# Designing a nanobody against a DNA-directed DNA polymerase

Target, a DNA-directed DNA polymerase or one domain of it: MKLRFVDSFRFLSRPLDKLSETLDSSQCIEVKKYFHNEKEFNLMRRKGVFPYSYVSSFEKLDEEGLPSKEKFFDNLRGEPISDEDYEKAKEIWNTFNCKTLNDYAMLYLKTDVLLLADVFEKFV

Starting nanobody, numbered sequentially along the chain: QVQLVESGGGLVQAGGSLRLACIASGRDSNLDAAAWFRQAPGKEREFVAAIRISIGFTYYGESVKGRFTISRDNAKNTVYLQMNRLKPEDTAVYFCAALRISKKSDDDYEFNFFWGQGTQVTVSS

Modelled complex:
């Protein structure tokens, strides 16, 4: 099913963000190696927001702009995102020169696995 | 109660290949994420690769990118590390790690980490 991809992102990303709250900057080893610029590191050491409900098919990933704040409403949680979180999403988009929603999604996924690596290292 | 067992290590000449397997067994052995780490004698443990199991999304340490591939076979509860173009610098004990997450409530999660005992990989010149 096309939505299984999005559900898989959603399932792990929230608890991973919670777990990453326990990492200080010295424990963000893999994130720092990949995002060694200080601004980029600070943006990416925590999970941002992703428009899970808006991305109903792979075709949405070809869109050439960051979706409006309203599109980030998460049907599973029943909550809109905050202004602060949307401003962070815009900052990420601009900082990393995203051209499509796919570029943004790849950053989101990359952060996911980098944080995963650092979490594994801490909880050894 | 998940147990991870690594296999597939051994001695190989530089330029060769090996495939490591990490087999998860036990009650409730489905996993949300897995990773490989390695540790050479006298060195700190080094991240090798990680995978989000359900979606198959991967990430690699810089020293192995382009040479190693992490993958999974969900039917067999197994995570693999395909190691190609091996170098003497890849000599290490390779450890599999896994994470299982259980949701207790909307923002309350239980995190269970598992580690294997390691498998030796030796790459001769």
């Amino acid at each position: 099913m096309k939505l299984r991809f999005v559900d898989s992102f959603r399932f792990l990303s929230r608890p991973l963000d919670k777990l990453s709250e326990t990492l200080d900057s010295s424990q963000c080893i893999e994130v720092k190696k990949y995002f060694h610029n200080e601004k980029e590191f600070n943006l990416m050491r925590r999970k941002g927001v992703f428009p899970y409900s808006y991305v109903s098919s792979f075709e949405k990933l070809d869109e050439e702009g960051l979706p409006s704040k309203e599109k980030f409403f998460d049907n599973l949680r029943g909550e809109p995102i905050s202004d602060e979180d949307y401003e962070k999403a815009k900052e990420i988009w601009n900082t990393f020169n995203c051209k499509t929603l796919n570029d943004y999604a790849m950053l989101y996924l990359k952060t996911d696995v980098l944080l995963l690596a650092d979490v594994f290292e801490k909880f050894v | 109660q998940v147990q991870l067992v690594e296999s597939g290590g051994g001695l190989v000449q530089a330029g060769g290949s090996l495939r490591l397997a990490c087999i998860a067994s036990g009650r409730d052995s489905n996993l949300d994420a897995a990773a490989w780490f390695r540790q050479a004698p006298g060195k700190e443990r080094e991240f090798v690769a990680a995978i989000r199991i359900s979606i198959g999304f991967t990430y690699y340490g810089e020293s192995v990118k382009g040479r190693f591939t992490i993958s999974r076979d969900n039917a067999k509860n197994t995570v693999y590390l395909q190691m190609n173009r091996l170098k003497p610098e890849d000599t290490a004990v390779y450890f599999c790690a896994a994470l299982r997450i259980s949701k207790k409530s909307d923002d309350d999660y239980e995190f269970n980490f598992f580690w294997g005992q390691g498998t030796q990989v030796t790459v001769s010149s």

All structures and binding changes here are computational predictions rather than observations.

## CDR2 and CDR3 against the target's helices

Step 1. What does S54A+Y59F+D107E+Y109L do to the starting nanobody?

Result: Predicted binding is weaker. The binder's D107 had salt bridges to target R14 and R77, and the longer glutamate makes neither. Y109 lay against target R14, P15 and K18, whereas leucine keeps only P15. These CDR3 losses may outweigh F59's new contact with target Y34, while position 54 stays peripheral.

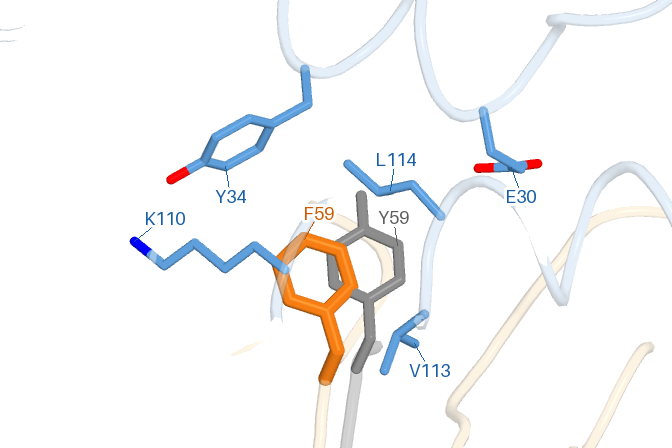
Y59F near target Y34, V113 and L114, with the old side chain gray, the new one orange and target residues blue. Each close-up shows one of several predicted models, with close polar atoms joined by dashes; the discussion ignores those that don't recur across predictions.

Step 2. How does L99D, in CDR3, fare?

Result: It is predicted to diminish binding. Leucine and aspartate both touch target F120, so the difference is probably chemical. A carboxylate pressed against a nonpolar ring gives up water without gaining a charged partner.

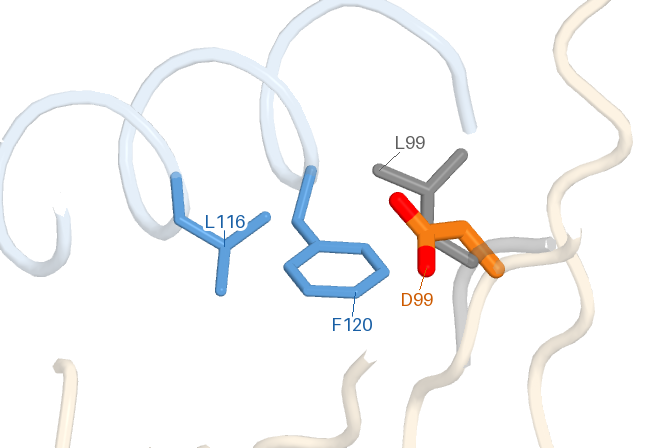
L99D beside target L116 and F120.

Step 3. What follows from I51N+I55M+Y59V+F111I?

Result: The design ranks lower. Methionine at 55 trades target S8 and F9 for F5 and L109, and position 51 remains marginal. V59 and I111 keep their predecessors' partners, though with less surface than the rings offered. No single replacement can be blamed.

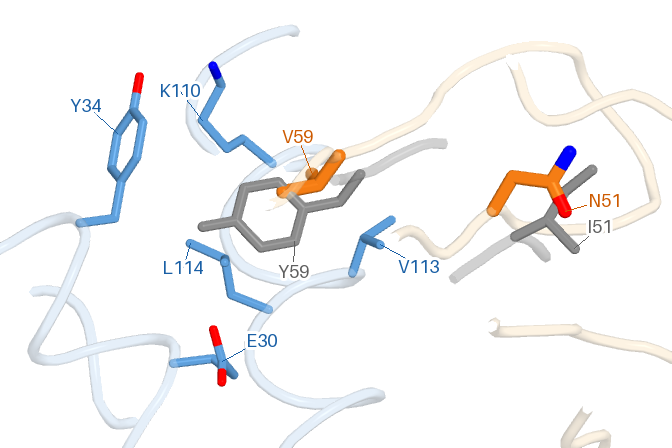
Y59V and I51N with target Y34, V113 and L114.

Step 4. Where does I55V+T58V+Y59L+F111A rank?

Result: Predicted affinity is lower. Valine at 55 no longer reaches target F9, alanine at 111 loses target P15, and position 58 gives up a faint touch on target V113. New contacts from the binder's L59 and Y60 to target Y34 apparently cannot make up for the trimmed side chains.

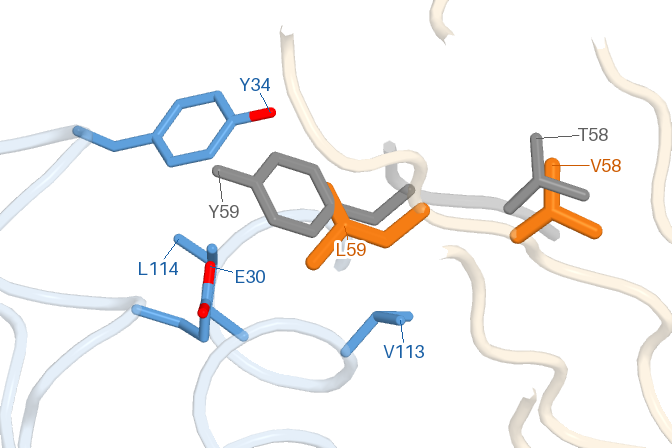
Y59L and T58V near target Y34, V113 and L114.

Step 5. What about A50Y+S54P+F57S+A98G?

Result: Predicted binding is far weaker, and the complex cannot be modelled reliably. The binder's F57 had covered target L109 and V113, while the other three positions only skimmed the surface. Losing that ring, crowding position 50 or altering the backbone with proline and glycine could each contribute.

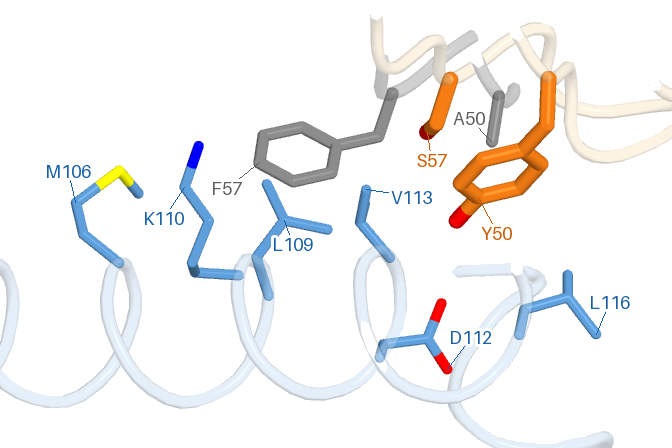
A50Y and F57S with target L109, V113 and L116.

## CDR3 around target P15 and F120

Step 6. How does Y109H compare with the best design so far, still the starting nanobody?

Result: It ranks lower. Histidine retains target P15 but loses R14 and K18, and the binder's nearby D107 loses its salt bridge to target R14. A larger, less polar ring seems better suited to lying along proline and the carbon stems of arginine and lysine.

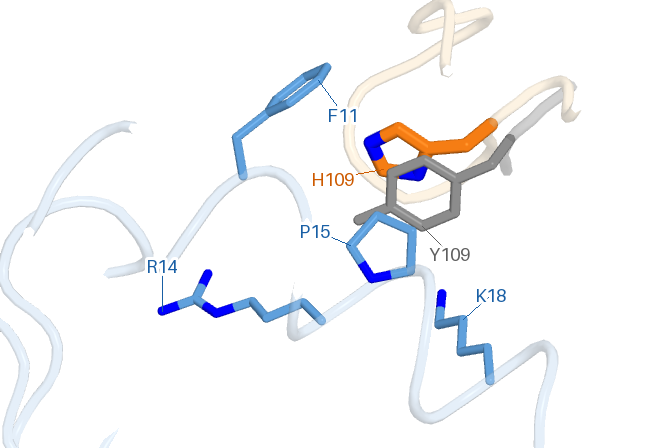
Y109H beside target R14, P15 and K18.

Step 7. What happens with L99N+D107W?

Result: The pair is predicted to diminish binding. Asparagine still meets target F120, but brings a polar group to a greasy surface. Tryptophan only grazes target R14, where aspartate paired with both R14 and R77. Either change could account for the drop.

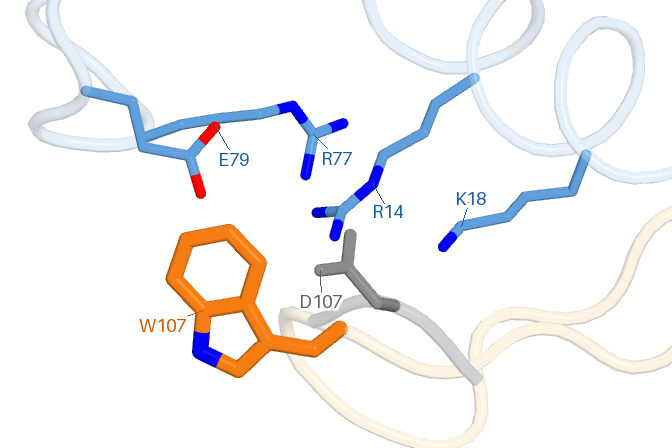
D107W with target R14, K18 and R77.

Step 8. What is the effect of F113G?

Result: Predicted affinity is lower. The binder's F113 filled a hydrophobic patch formed by target L19, V119, F120 and F123. Glycine leaves only a faint contact with target V124, which suggests that the patch needs a side chain to cover it.

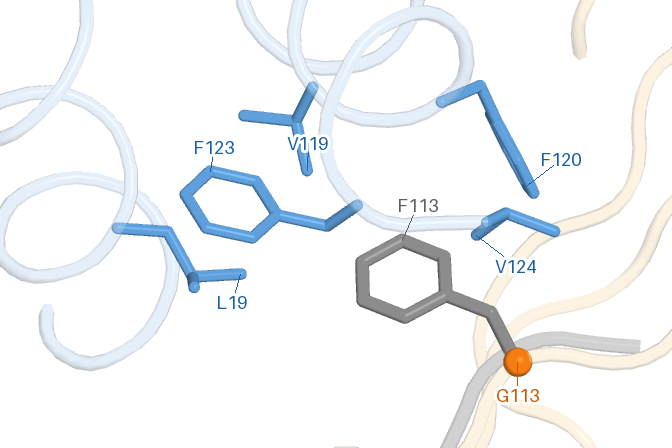
F113G with target L19, V119, F120 and F123.

## CDR2 near target L12 and V113

Step 9. How does R52V+F57I turn out?

Result: Predicted binding is about the same, so the starting nanobody is retained. Valine keeps target L12 but gives up arginine's salt bridge to target D112. Isoleucine meets target L109 and V113 as phenylalanine did. The salt bridge may be dispensable, although opposing effects could be cancelling.

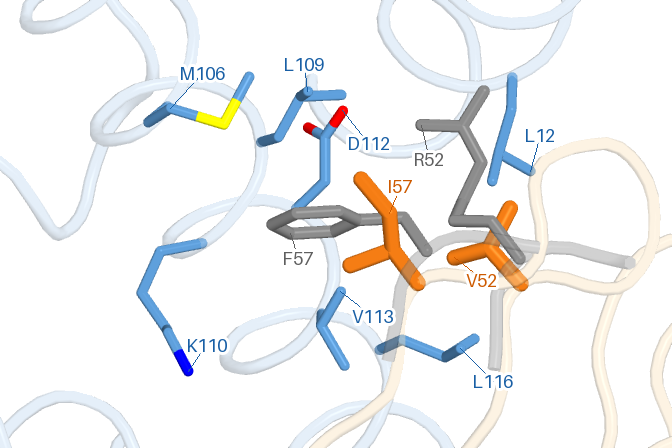
R52V and F57I near target L12, L109, D112 and V113.

Step 10. And R52L alone?

Result: It is predicted to boost binding and becomes the best design so far. Leucine exchanges contacts with target L12 and D112 for one with V113, while the binder's I55 picks up L12 and F57 reaches target K110. A salt bridge must repay the cost of stripping water from its charges, and in this largely nonpolar spot leucine appears to be the better bargain.

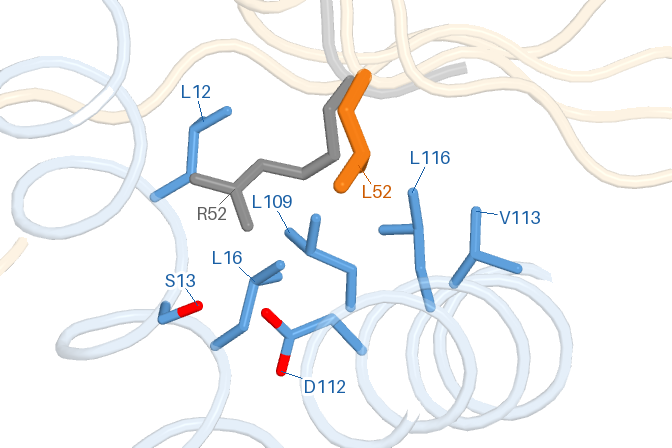
R52L among target L12, D112, V113 and L116.

## The surfaces around target F120 and F11

Step 11. With L52 in place, what does A35I+K103Y do?

Result: Predicted affinity is higher, and both replacements are carried forward. In CDR1, alanine touched only target F120, while isoleucine also reaches L116 and A117. In CDR3, lysine had no lasting partner, while tyrosine rests against target F11 and P15 and hydrogen-bonds to the F11 backbone. Both plausibly fill unused space, but their shares cannot be separated.

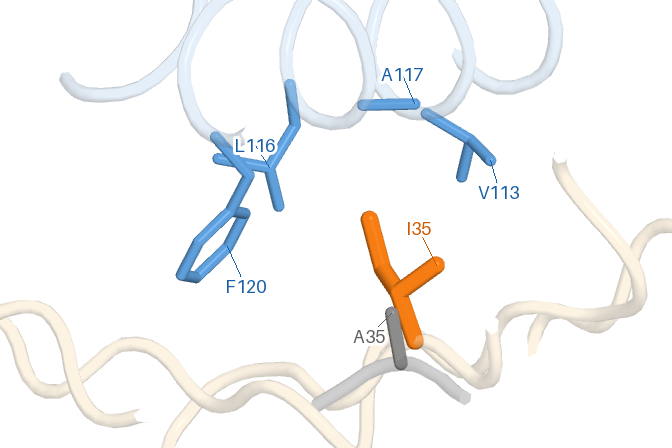
A35I beside target L116, A117 and F120.

Step 12. What comes of Y109F+F113I?

Result: The ranking is essentially unchanged, and the pair is set aside. F109 adds target R14 to the P15 and K18 contacts that tyrosine has in this background. I113 keeps target F120 and swaps L19 and V119 for F123. Both positions still offer hydrophobic cover, which may be why the exchange is even.

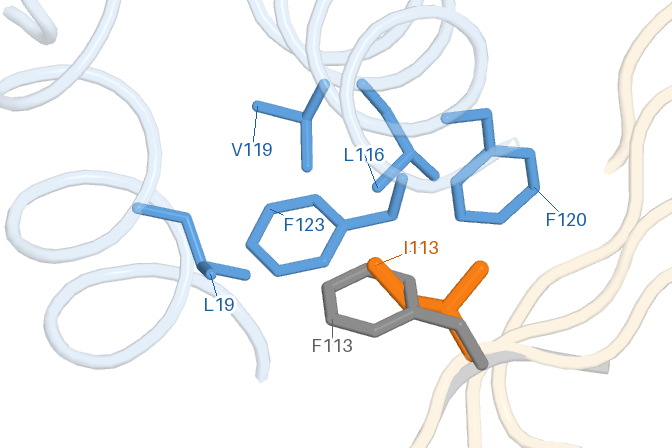
F113I with target L19, V119, F120 and F123.

Step 13. How does I35F+L99V+D106I+D107M fare?

Result: Predicted binding is much weaker. Methionine at 107 still touches target K18 and R77 but cannot form the salt bridges aspartate made with them here. Valine at 99 loses target L116, while F35 and I106 keep the same partners. Removing two negative charges beside a basic patch is a plausible cause, as is crowding by F35.

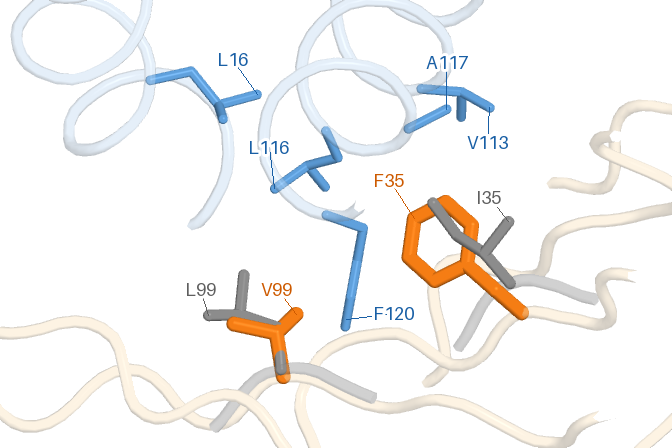
I35F and L99V near target L116, A117 and F120.

Step 14. What about I35W+F57N+Y109L+F113W?

Result: The design ranks far lower, with no trustworthy model of the complex. The binder's I35 and F113 both met target F120, and two tryptophans may overfill that area. F57N also removes a ring that spanned target M106, L109, K110 and V113, and Y109L removes one from target P15 and K18. Which change matters most is unknown.

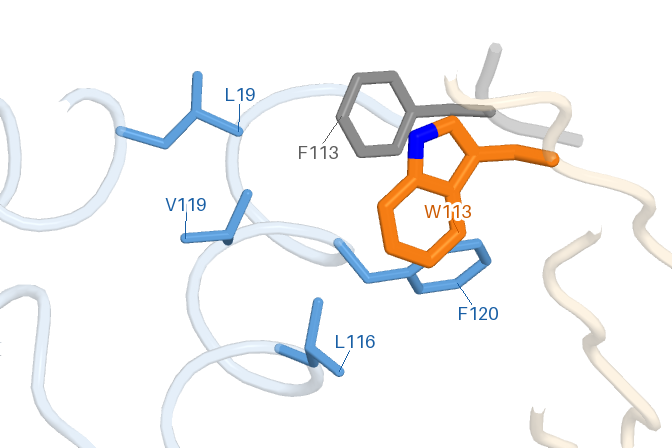
F113W with target L19, L116, V119 and F120.

Step 15. What does S54A+Y109F+F111Y+F113I bring?

Result: Predicted binding is stronger, and all four replacements join the best design so far. F109 and I113 make the same contacts as in step 12, so the difference points to S54A, F111Y or both. Alanine at 54 nestles against target F11, where a methyl group may suit better than a hydroxyl. Its backbone hydrogen bond to target S8 also appeared with serine in step 12. Y111 keeps target L19 and loses P15, so its contacts reveal no advantage.

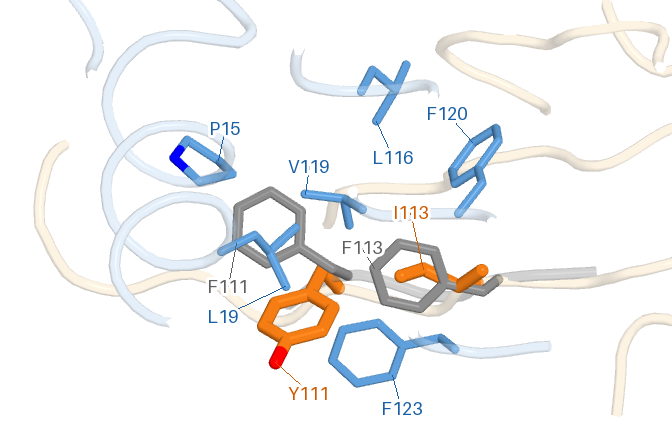
F113I and F111Y near target P15, L19, F120 and F123.

## The loops facing target F11, L12 and R77

Step 16. What is the outcome of D32E+L52T+I55P+L99Y?

Result: Predicted affinity is far lower, and the binder's placement becomes uncertain. Previously, D32 touched target F11, L52 met L12 and V113, I55 met S8, F9 and L109, and L99 met F120. Threonine adds polarity, proline constrains CDR2 and tyrosine demands more room, any of which might disturb the fit.

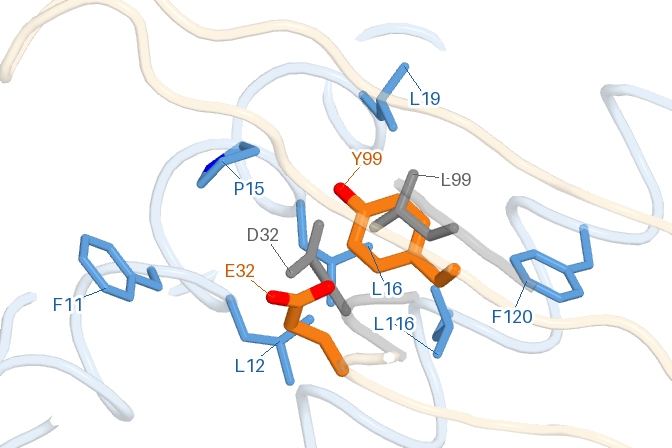
L99Y and D32E with target F11, L12, L116 and F120.

Step 17. What does S105T do?

Result: Predicted binding hardly changes, and serine stays. Neither side chain has a persistent target partner, so the extra methyl group probably has little to act on. The binder's neighboring D106 loses a contact with target R77 at no evident cost.

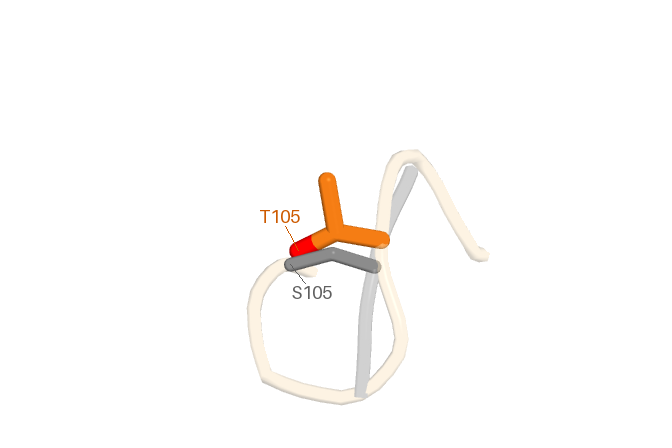
S105T, with no target residue close enough to be drawn.

Step 18. How does L52I+F57Q compare?

Result: The pair is predicted to diminish binding sharply. Isoleucine keeps target L12 and V113, but glutamine at 57 holds only target L109, losing K110 and V113. The binder's A54 also lets go of target S8 and F11. A polar amide on this nonpolar stretch is the likelier cause, though isoleucine's different branching could matter too.

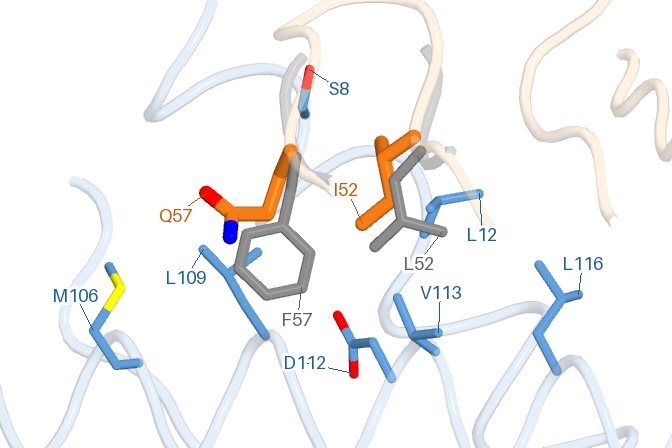
L52I and F57Q near target L12, L109 and V113.

## What this target wants from a binder

The best design overall comes from step 15 and carries A35I+R52L+S54A+K103Y+Y109F+F111Y+F113I. It ranks far higher than the starting nanobody, and its interface is predicted with confidence.

Final sequence: QVQLVESGGGLVQAGGSLRLACIASGRDSNLDAAIWFRQAPGKEREFVAAILIAIGFTYYGESVKGRFTISRDNAKNTVYLQMNRLKPEDTAVYFCAALRISYKSDDDFEYNIFWGQGTQVTVSS

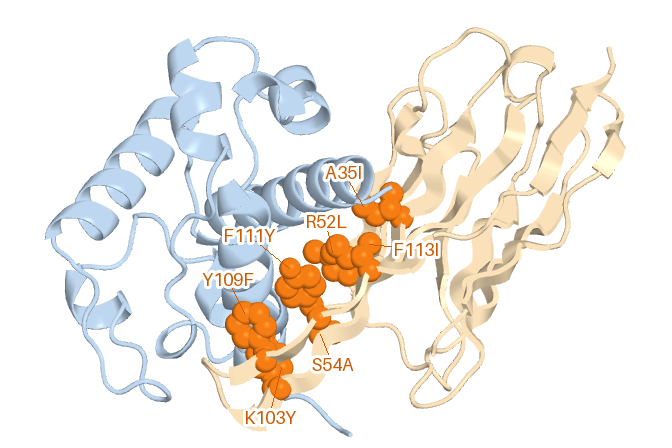
The whole final complex, with the target pale blue, the binder pale orange and side chains that differ from the start as orange spheres.

The predictions favor hydrophobic cover along the target helix running from L109 to F123. Around target F120, the binder uses I35, L99 and isoleucine or phenylalanine at 113, supported by framework F37 and W115, while R45 pairs with target E121. Near target L12, L109 and V113, leucine at binder position 52 is preferred to arginine despite the lost salt bridge, alongside I55 and a nonpolar side chain at 57.

Around target F11 and P15, the favored designs place tyrosine at binder position 103 and tyrosine or phenylalanine at 109. They keep a ring at 111 against target L19 and aspartate at 107 facing the basic patch of target R14, K18 and R77.

The clearest things to avoid, each predicted to weaken binding on its own, are aspartate at binder position 99, histidine at 109 and glycine at 113. Combined replacements also caution against polar residues at 57, large rings at 35, proline in CDR2 and replacing D107, although none of those effects was isolated.